The target is a CheY-like chemotaxis protein from Xanthobacter. Its site is a helical face with neighboring loops, where a cluster of glutamates lies beside a hydrophobic patch.

Target sequence: MNHVLIVDDEPEYLDELVEALAFRGLSTRSVGRGADALDVLAHDPDIRVVLTDMRMPDMDGVALVETVLGRFPTRDLRFLMMTGHAAEADMARAREVGVLRCFPKPLAFDALCDALVELGGVADAST

The starting design, a 92-residue minibinder: SAEAERQLVKVLARYYKWRQKLKDAEDDKEENGVTDDAKRRAKVARSMIALHMALQDYYETKNGLDLPGLAKRYREENGVEEPPPVDLNAGQ

The predicted pose of the binder on its target:
């Protein structure tokens, strides 16, 4: 059951994050590129939450959110962002496009898990 | 439970893997100078250490597991030295 899509262009980080979430009972889908995120969203209507890295070499996380909203305008999606370093202007841009929360790295992992459960509507494997 | 203990042992294995990767990156800096690659590897390792520390805390708290005892046993069985304290924010 995959209500969460994770987008991050660092493959080691992405693989370890997915496994860490699985240890917490959260099953997620993941991709390394924005184009792949669009394909997954087009083919998986059960995804409710997109968690994206803010800074990626060829695609800004804010740009990804804007693209998803433009491509799927009637879809009820929630956006979260991860950030290694974010200037206030970057945080303001994220809020403007509708990102609900930014999670600085190293992640407050329990808080991320709680947010994913609340927003994704996933079966609560932790209860 | 035995399942929770098995999962925590897997988390410990990954934690110690990333502690070694951090040590390797820091040793590389001392031997070969602070390169962008060594900085990147250290930053990634610190992020992974943080994830697995949160998982350790989760299993200890939710399942009442003896994390210090299990960690000590894991180190003894696998020839792993107790790593020094880690500064997860070092090197930004």
């Amino acid at each position: 059951m995959n209500h969460v899509l994770i987008v991050d262009d660092e493959p080691e980080y992405l693989d370890e994050l997915v496994e860490a979430l699985a240890f917490r009972g959260l099953s997620t889908r993941s991709v390394g590129r924005g184009a792949d995120a669009l394909d997954v969203l087009a083919h998986d209507p059960d995804i409710r939450v997109v968690l994206t890295d803010m800074r990626m070499p060829d695609m800004d996380g804010v740009a990804l959110v804007e693209t998803v909203l433009g491509r799927f305008p009637t879809r009820d999606l929630r956006f979260l962002m991860m950030t290694g370093h974010a200037a206030e202007a970057d945080m303001a841009r994220a809020r403007e496009v509708g990102v609900l929360r930014c999670f600085p790295k190293p992640l407050a992992f329990d808080a991320l898990c709680d947010a994913l459960v609340e927003l994704g509507g996933v079966a609560d494997a932790s209860t | 439970s035995a399942e929770a203990e098995r999962q925590l042992v897997k988390v410990l294995a990954r934690y110690y893997k990333w502690r070694q990767k951090l040590k390797d990156a820091e040793d590389d800096k001392e031997e070969n100078g602070v390169t962008d690659d060594a900085k990147r590897r250290a930053k990634v390792a610190r992020s992974m250490i943080a994830l697995h520390m949160a998982l350790q805390d989760y299993y200890e708290t939710k399942n009442g597991l003896d994390l210090p005892g299990l960690a000590k046993r894991y180190r003894e069985e696998n020839g792993v030295e107790e790593p020094p304290p880690v500064d997860l924010n070092a090197g930004q």

Every structure and outcome here comes from computer prediction, and none from a bench measurement. Each candidate mutates the binder's best version so far, the incumbent.

Arg14, on the binder's first helix, forms salt bridges with target Glu16 and Glu19. Does the Arg14Asn candidate bind more tightly than the starting design? No, predicted binding is essentially unchanged. Asparagine only grazes Glu16, but binder Lys10 picks up a bridge to Glu19, which may compensate.

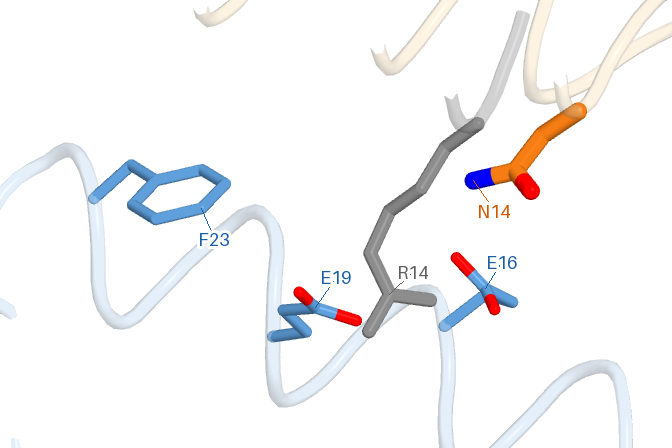
Arg14Asn, with the old side chain gray, the new one orange, and target Glu16, Glu19 and Phe23 blue. Throughout, dashed lines are the polar contacts of just the one model drawn; the discussion ignores those that don't recur across predictions.

Does Lys62Asn, at a second-helix position with no lasting target contact, make a better binder? No, it is predicted to be no different. Asparagine stays clear of the target too.

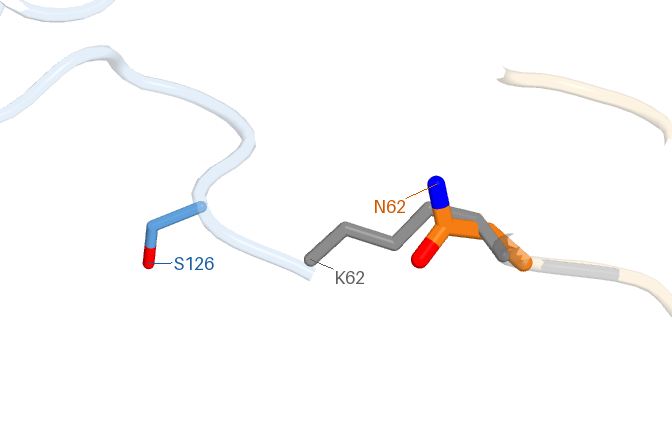
Lys62Asn, shown with target Ser126.

Binder Lys17, on the first helix, pairs with target Glu16. Does Lys17Arg damage binding? It doesn't; modelled binding is stable. Arginine keeps both the positive charge and the salt bridge.

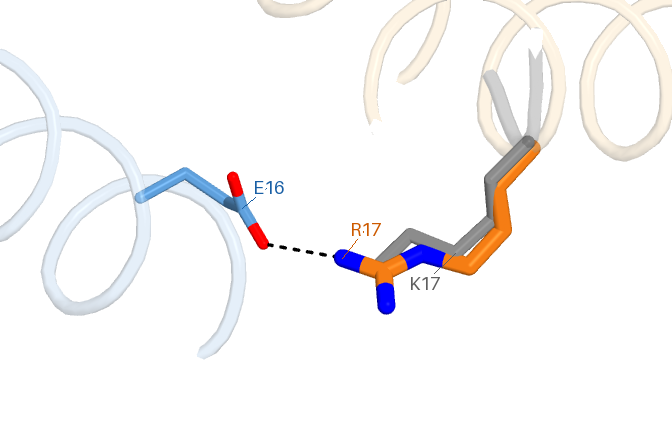
Lys17Arg beside target Glu16.

Return to binder Arg14 and its two salt bridges. Does Arg14Lys tighten binding? No, the prediction hardly moves. Lysine still pairs with target Glu16 and Glu19, so either positive side chain seems to serve.

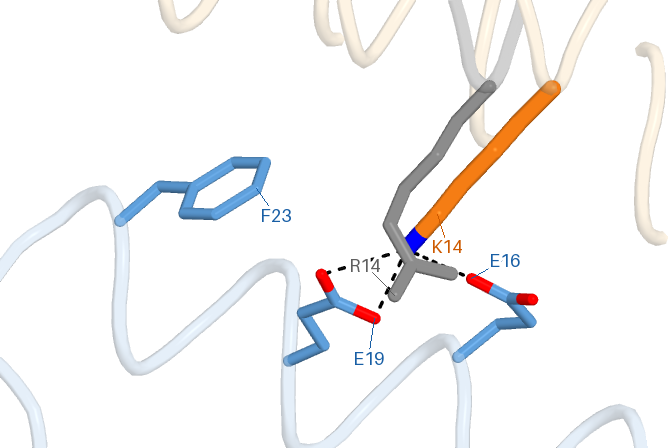
Arg14Lys with target Glu16, Glu19 and Phe23.

Ser47, on the binder's second helix, rests against target Tyr13. Is Ser47His an improvement? Yes, it is predicted to bind better, and it becomes the incumbent. Histidine keeps Tyr13 and also reaches Lys105 and Pro106 in a target loop. The larger ring probably spans a gap that serine cannot, outweighing losses that include binder Arg14's bridge to target Glu19.

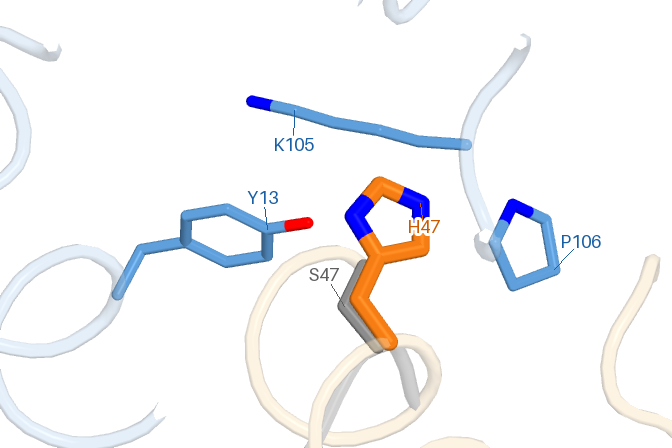
Ser47His with target Tyr13, Lys105 and Pro106.

Gln7, early in the binder's first helix, just brushes target Phe23. Does Gln7Trp harm binding? It does; predicted binding suffers. Tryptophan lies against target Glu19, Ala20 and Phe23, but the binder shifts, and its Lys10 and Val11 lose Phe23. The bulky ring seems to win its contacts at its neighbors' expense.

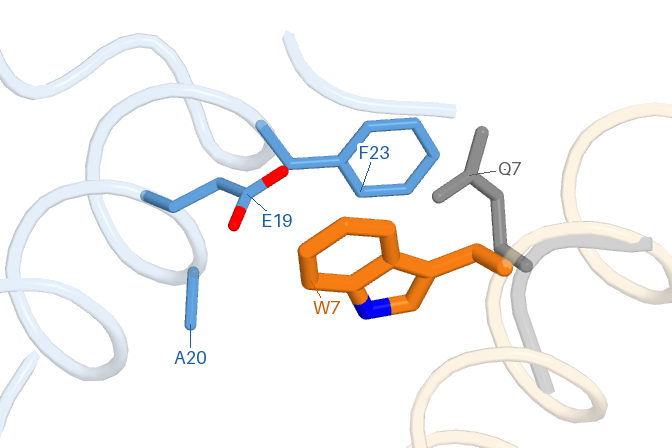
Gln7Trp with target Glu19, Ala20 and Phe23, the old binder overlaid on the new pose.

Binder Tyr58, on the second helix, leans on target Arg24. Does the Tyr58Arg candidate bind more tightly than the incumbent? No; computed binding is weaker. Arginine still touches Arg24, but the two positive charges probably repel. Binder Tyr59 also loses its hydrogen bond to the backbone of target Phe23.

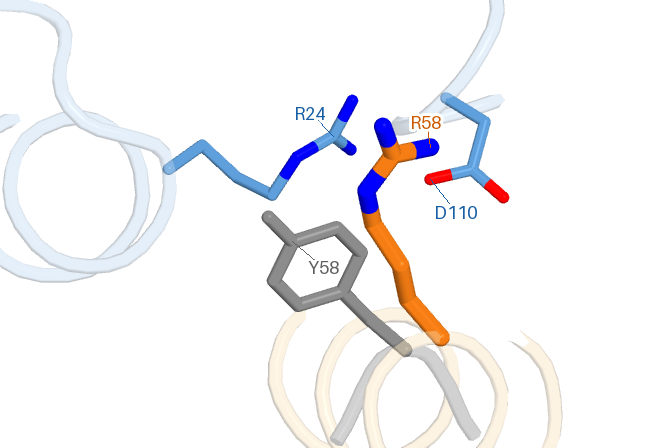
Tyr58Arg with target Arg24 and Asp110.

Does Tyr58Ile, trading that same ring on target Arg24 for a branched hydrocarbon, make a better binder? No, a worse one by prediction. Isoleucine meets target Phe23 and Phe109 instead of Arg24, while binder Lys10 and Val11 come off Phe23. Being uncharged and hydrophobic is apparently not enough here.

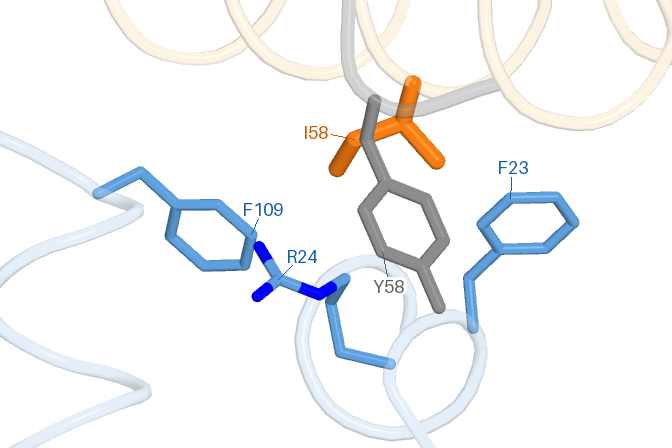
Tyr58Ile with target Phe23, Arg24 and Phe109.

On the binder's first helix, Lys21 bridges to target Glu12. Does Lys21Arg hurt? It doesn't; predicted binding holds steady. Arginine makes the same charge pair.

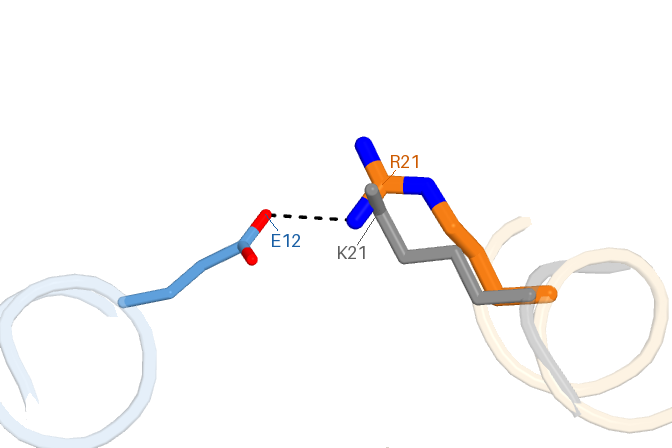
Lys21Arg beside target Glu12.

Asn89, in the binder's tail loop, skims target Pro106. Does Asn89Ile give a tighter complex? No, computed affinity stays about level. Isoleucine finds no regular partner, and the faint original contact probably contributes little.

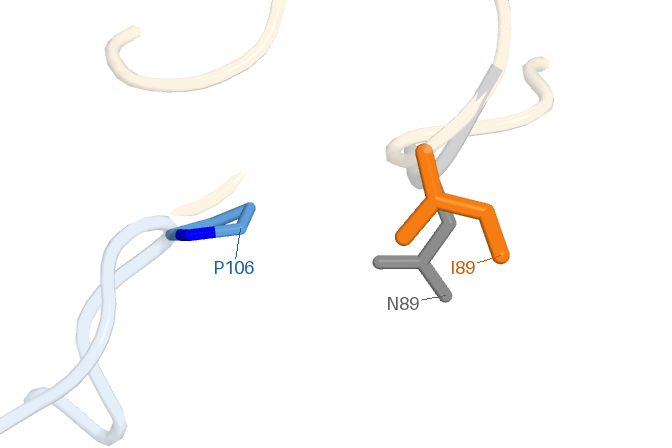
Asn89Ile with target Pro106.

Leu70, on the binder's third helix, has no consistent contact with the target. Does Leu70Thr improve the design? No, the prediction is much the same. Threonine likewise sits outside the interface.

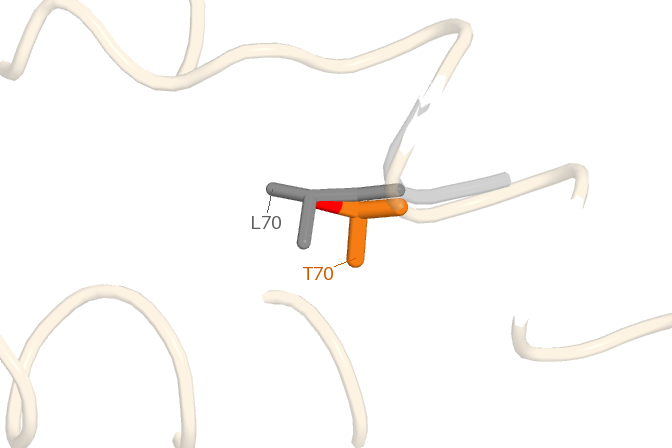
Leu70Thr, with no target residue near enough to draw.

Binder Arg40, on the second helix, forms a salt bridge with target Glu10. Does Arg40His weaken binding? It doesn't; modelled binding is maintained. Histidine touches Glu10 and hydrogen-bonds to it, plausibly standing in for the charge pair. The incumbent still carries only Ser47His.

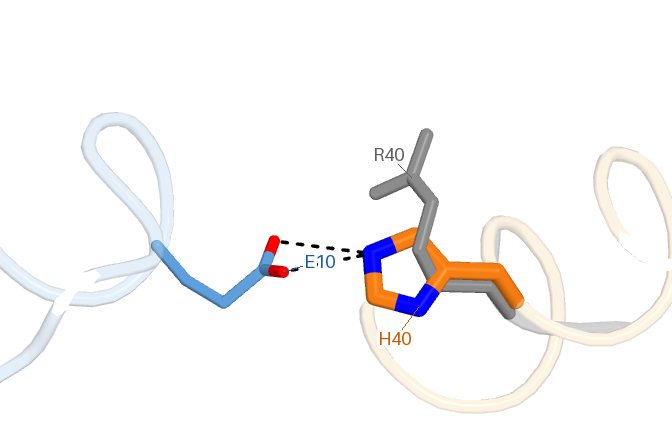
Arg40His beside target Glu10.

In this incumbent, binder Arg14 bridges to target Glu16 and lies against Glu19 and Phe23. Does Arg14Asn tighten binding with His47 present? No; predicted binding is weaker. Asparagine scarcely reaches the two glutamates, and binder Trp18 loses its hydrogen bond to Glu16. Binder Lys10 gains no bridge this time, which may explain why a mutation tolerated in one background is costly in another.

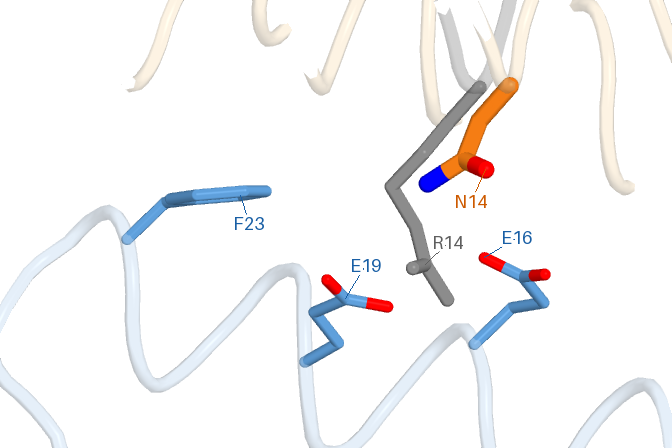
Arg14Asn with target Glu16, Glu19 and Phe23.

His52, on the binder's second helix, hydrogen-bonds to target Glu16. Does His52Tyr make a better binder? Yes, a far better one by prediction, and it joins Ser47His in the incumbent. Tyrosine keeps the hydrogen bond and also presses against Glu16, while binder Leu51 gains contact with Glu16 and binder Met48 with target Glu12. The likely advantage is closer packing around a preserved polar contact.

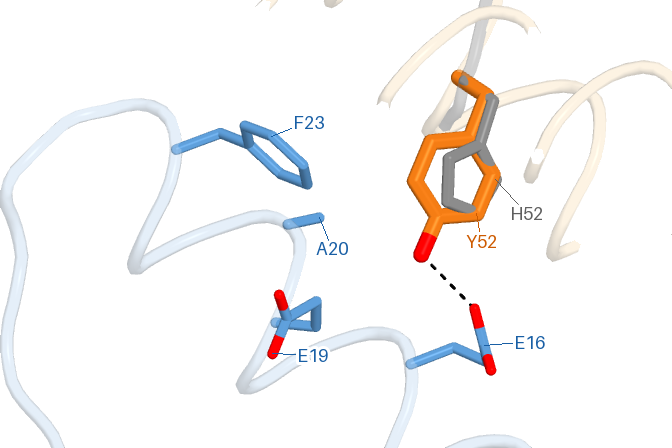
His52Tyr with target Glu16, Glu19, Ala20 and Phe23.

Consider again binder Tyr58, resting on target Arg24. Does Tyr58Trp damage binding? It doesn't; computed binding is stable, and tyrosine stays. Tryptophan rests on Arg24 too. Set beside arginine and isoleucine, this suggests that the position wants an aromatic face against the target's positive side chain.

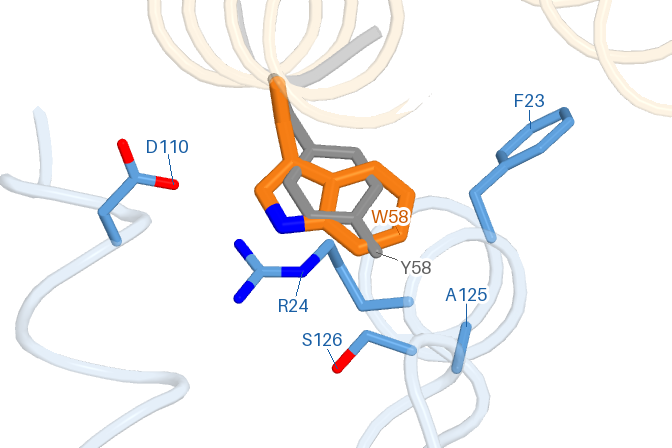
Tyr58Trp with target residues including Phe23, Arg24 and Asp110.

Met48, on the binder's second helix, touches target Glu12, Tyr13 and Glu16. Does the Met48Val candidate bind more tightly? Yes, it is predicted to, and the mutation is carried forward. Valine keeps Tyr13 and Glu16 but gives up Glu12, which now meets binder Trp18 and pairs with binder Lys21. Binder Val44 also reaches target Glu10. Perhaps the shorter side chain lets its neighbors settle closer.

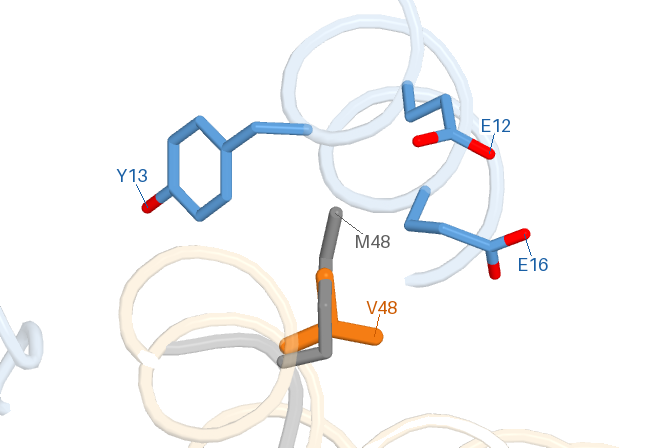
Met48Val with target Glu12, Tyr13 and Glu16.

Further along that helix, binder Leu55 nestles among target Ala20, Phe23, Arg24 and Phe109. Does Leu55Trp make a better binder? No, the modelled result is far worse. Tryptophan keeps Phe23 and Arg24 and adds a hydrogen bond to the Phe23 backbone, but loses Ala20 and Phe109. It is probably too large for the hollow that leucine fills.

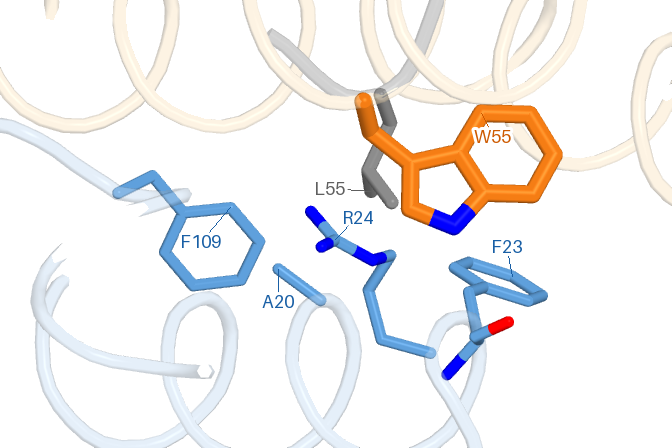
Leu55Trp with target Ala20, Phe23, Arg24 and Phe109.

Binder Val48 sits against target Tyr13 and Glu16. Does Val48Thr impair binding? It doesn't; predicted binding is about the same, and valine stays. Threonine retains only Glu16, while binder Leu51 picks up Tyr13. Its shape resembles valine's, so compactness may matter more here than strict hydrophobicity.

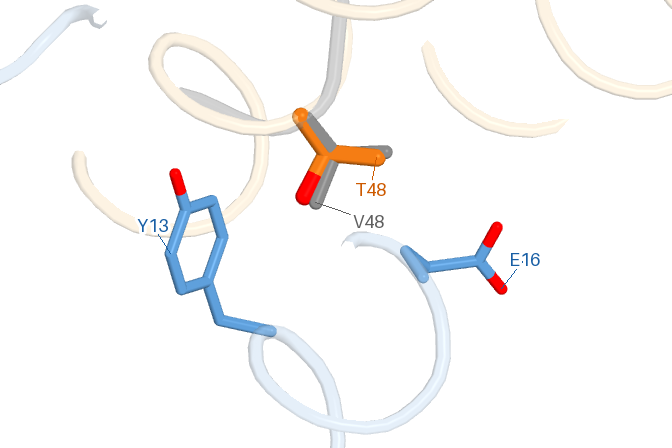
Val48Thr with target Tyr13 and Glu16.

The best design overall is Ser47His/Met48Val/His52Tyr, predicted to bind far better than the start, with a confidently modelled interface.

Its sequence: SAEAERQLVKVLARYYKWRQKLKDAEDDKEENGVTDDAKRRAKVARHVIALYMALQDYYETKNGLDLPGLAKRYREENGVEEPPPVDLNAGQ

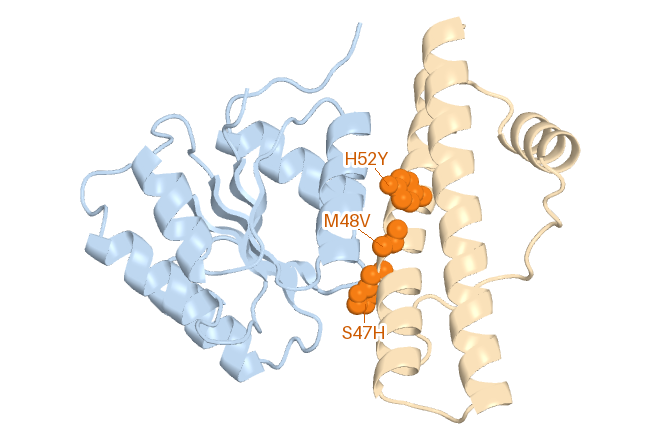
The whole final complex, with the target pale blue, the binder pale orange, and side chains that differ from the start as orange spheres.

So what does this target want from a binder? The predictions favor an interface carried largely by the binder's second helix. Histidine at position 47 spans target Tyr13 and the Lys105–Pro106 loop, a compact residue suits 48, and tyrosine at 52 both hydrogen-bonds to target Glu16 and packs against it. Leucine at 55 fits the hydrophobic patch around target Ala20 and Phe109, alongside binder Leu51, while an aromatic ring at 58 covers target Arg24.

Opposite the target's glutamates, the predictions favor keeping a long positive side chain at binder position 14. They accept lysine or arginine at 17 and 21 and arginine or histidine at 40, and are indifferent to the mutations tried at 62, 70 and 89. They argue against tryptophan at 7 and especially at 55, and against replacing the ring at 58 with a positive or branched aliphatic side chain.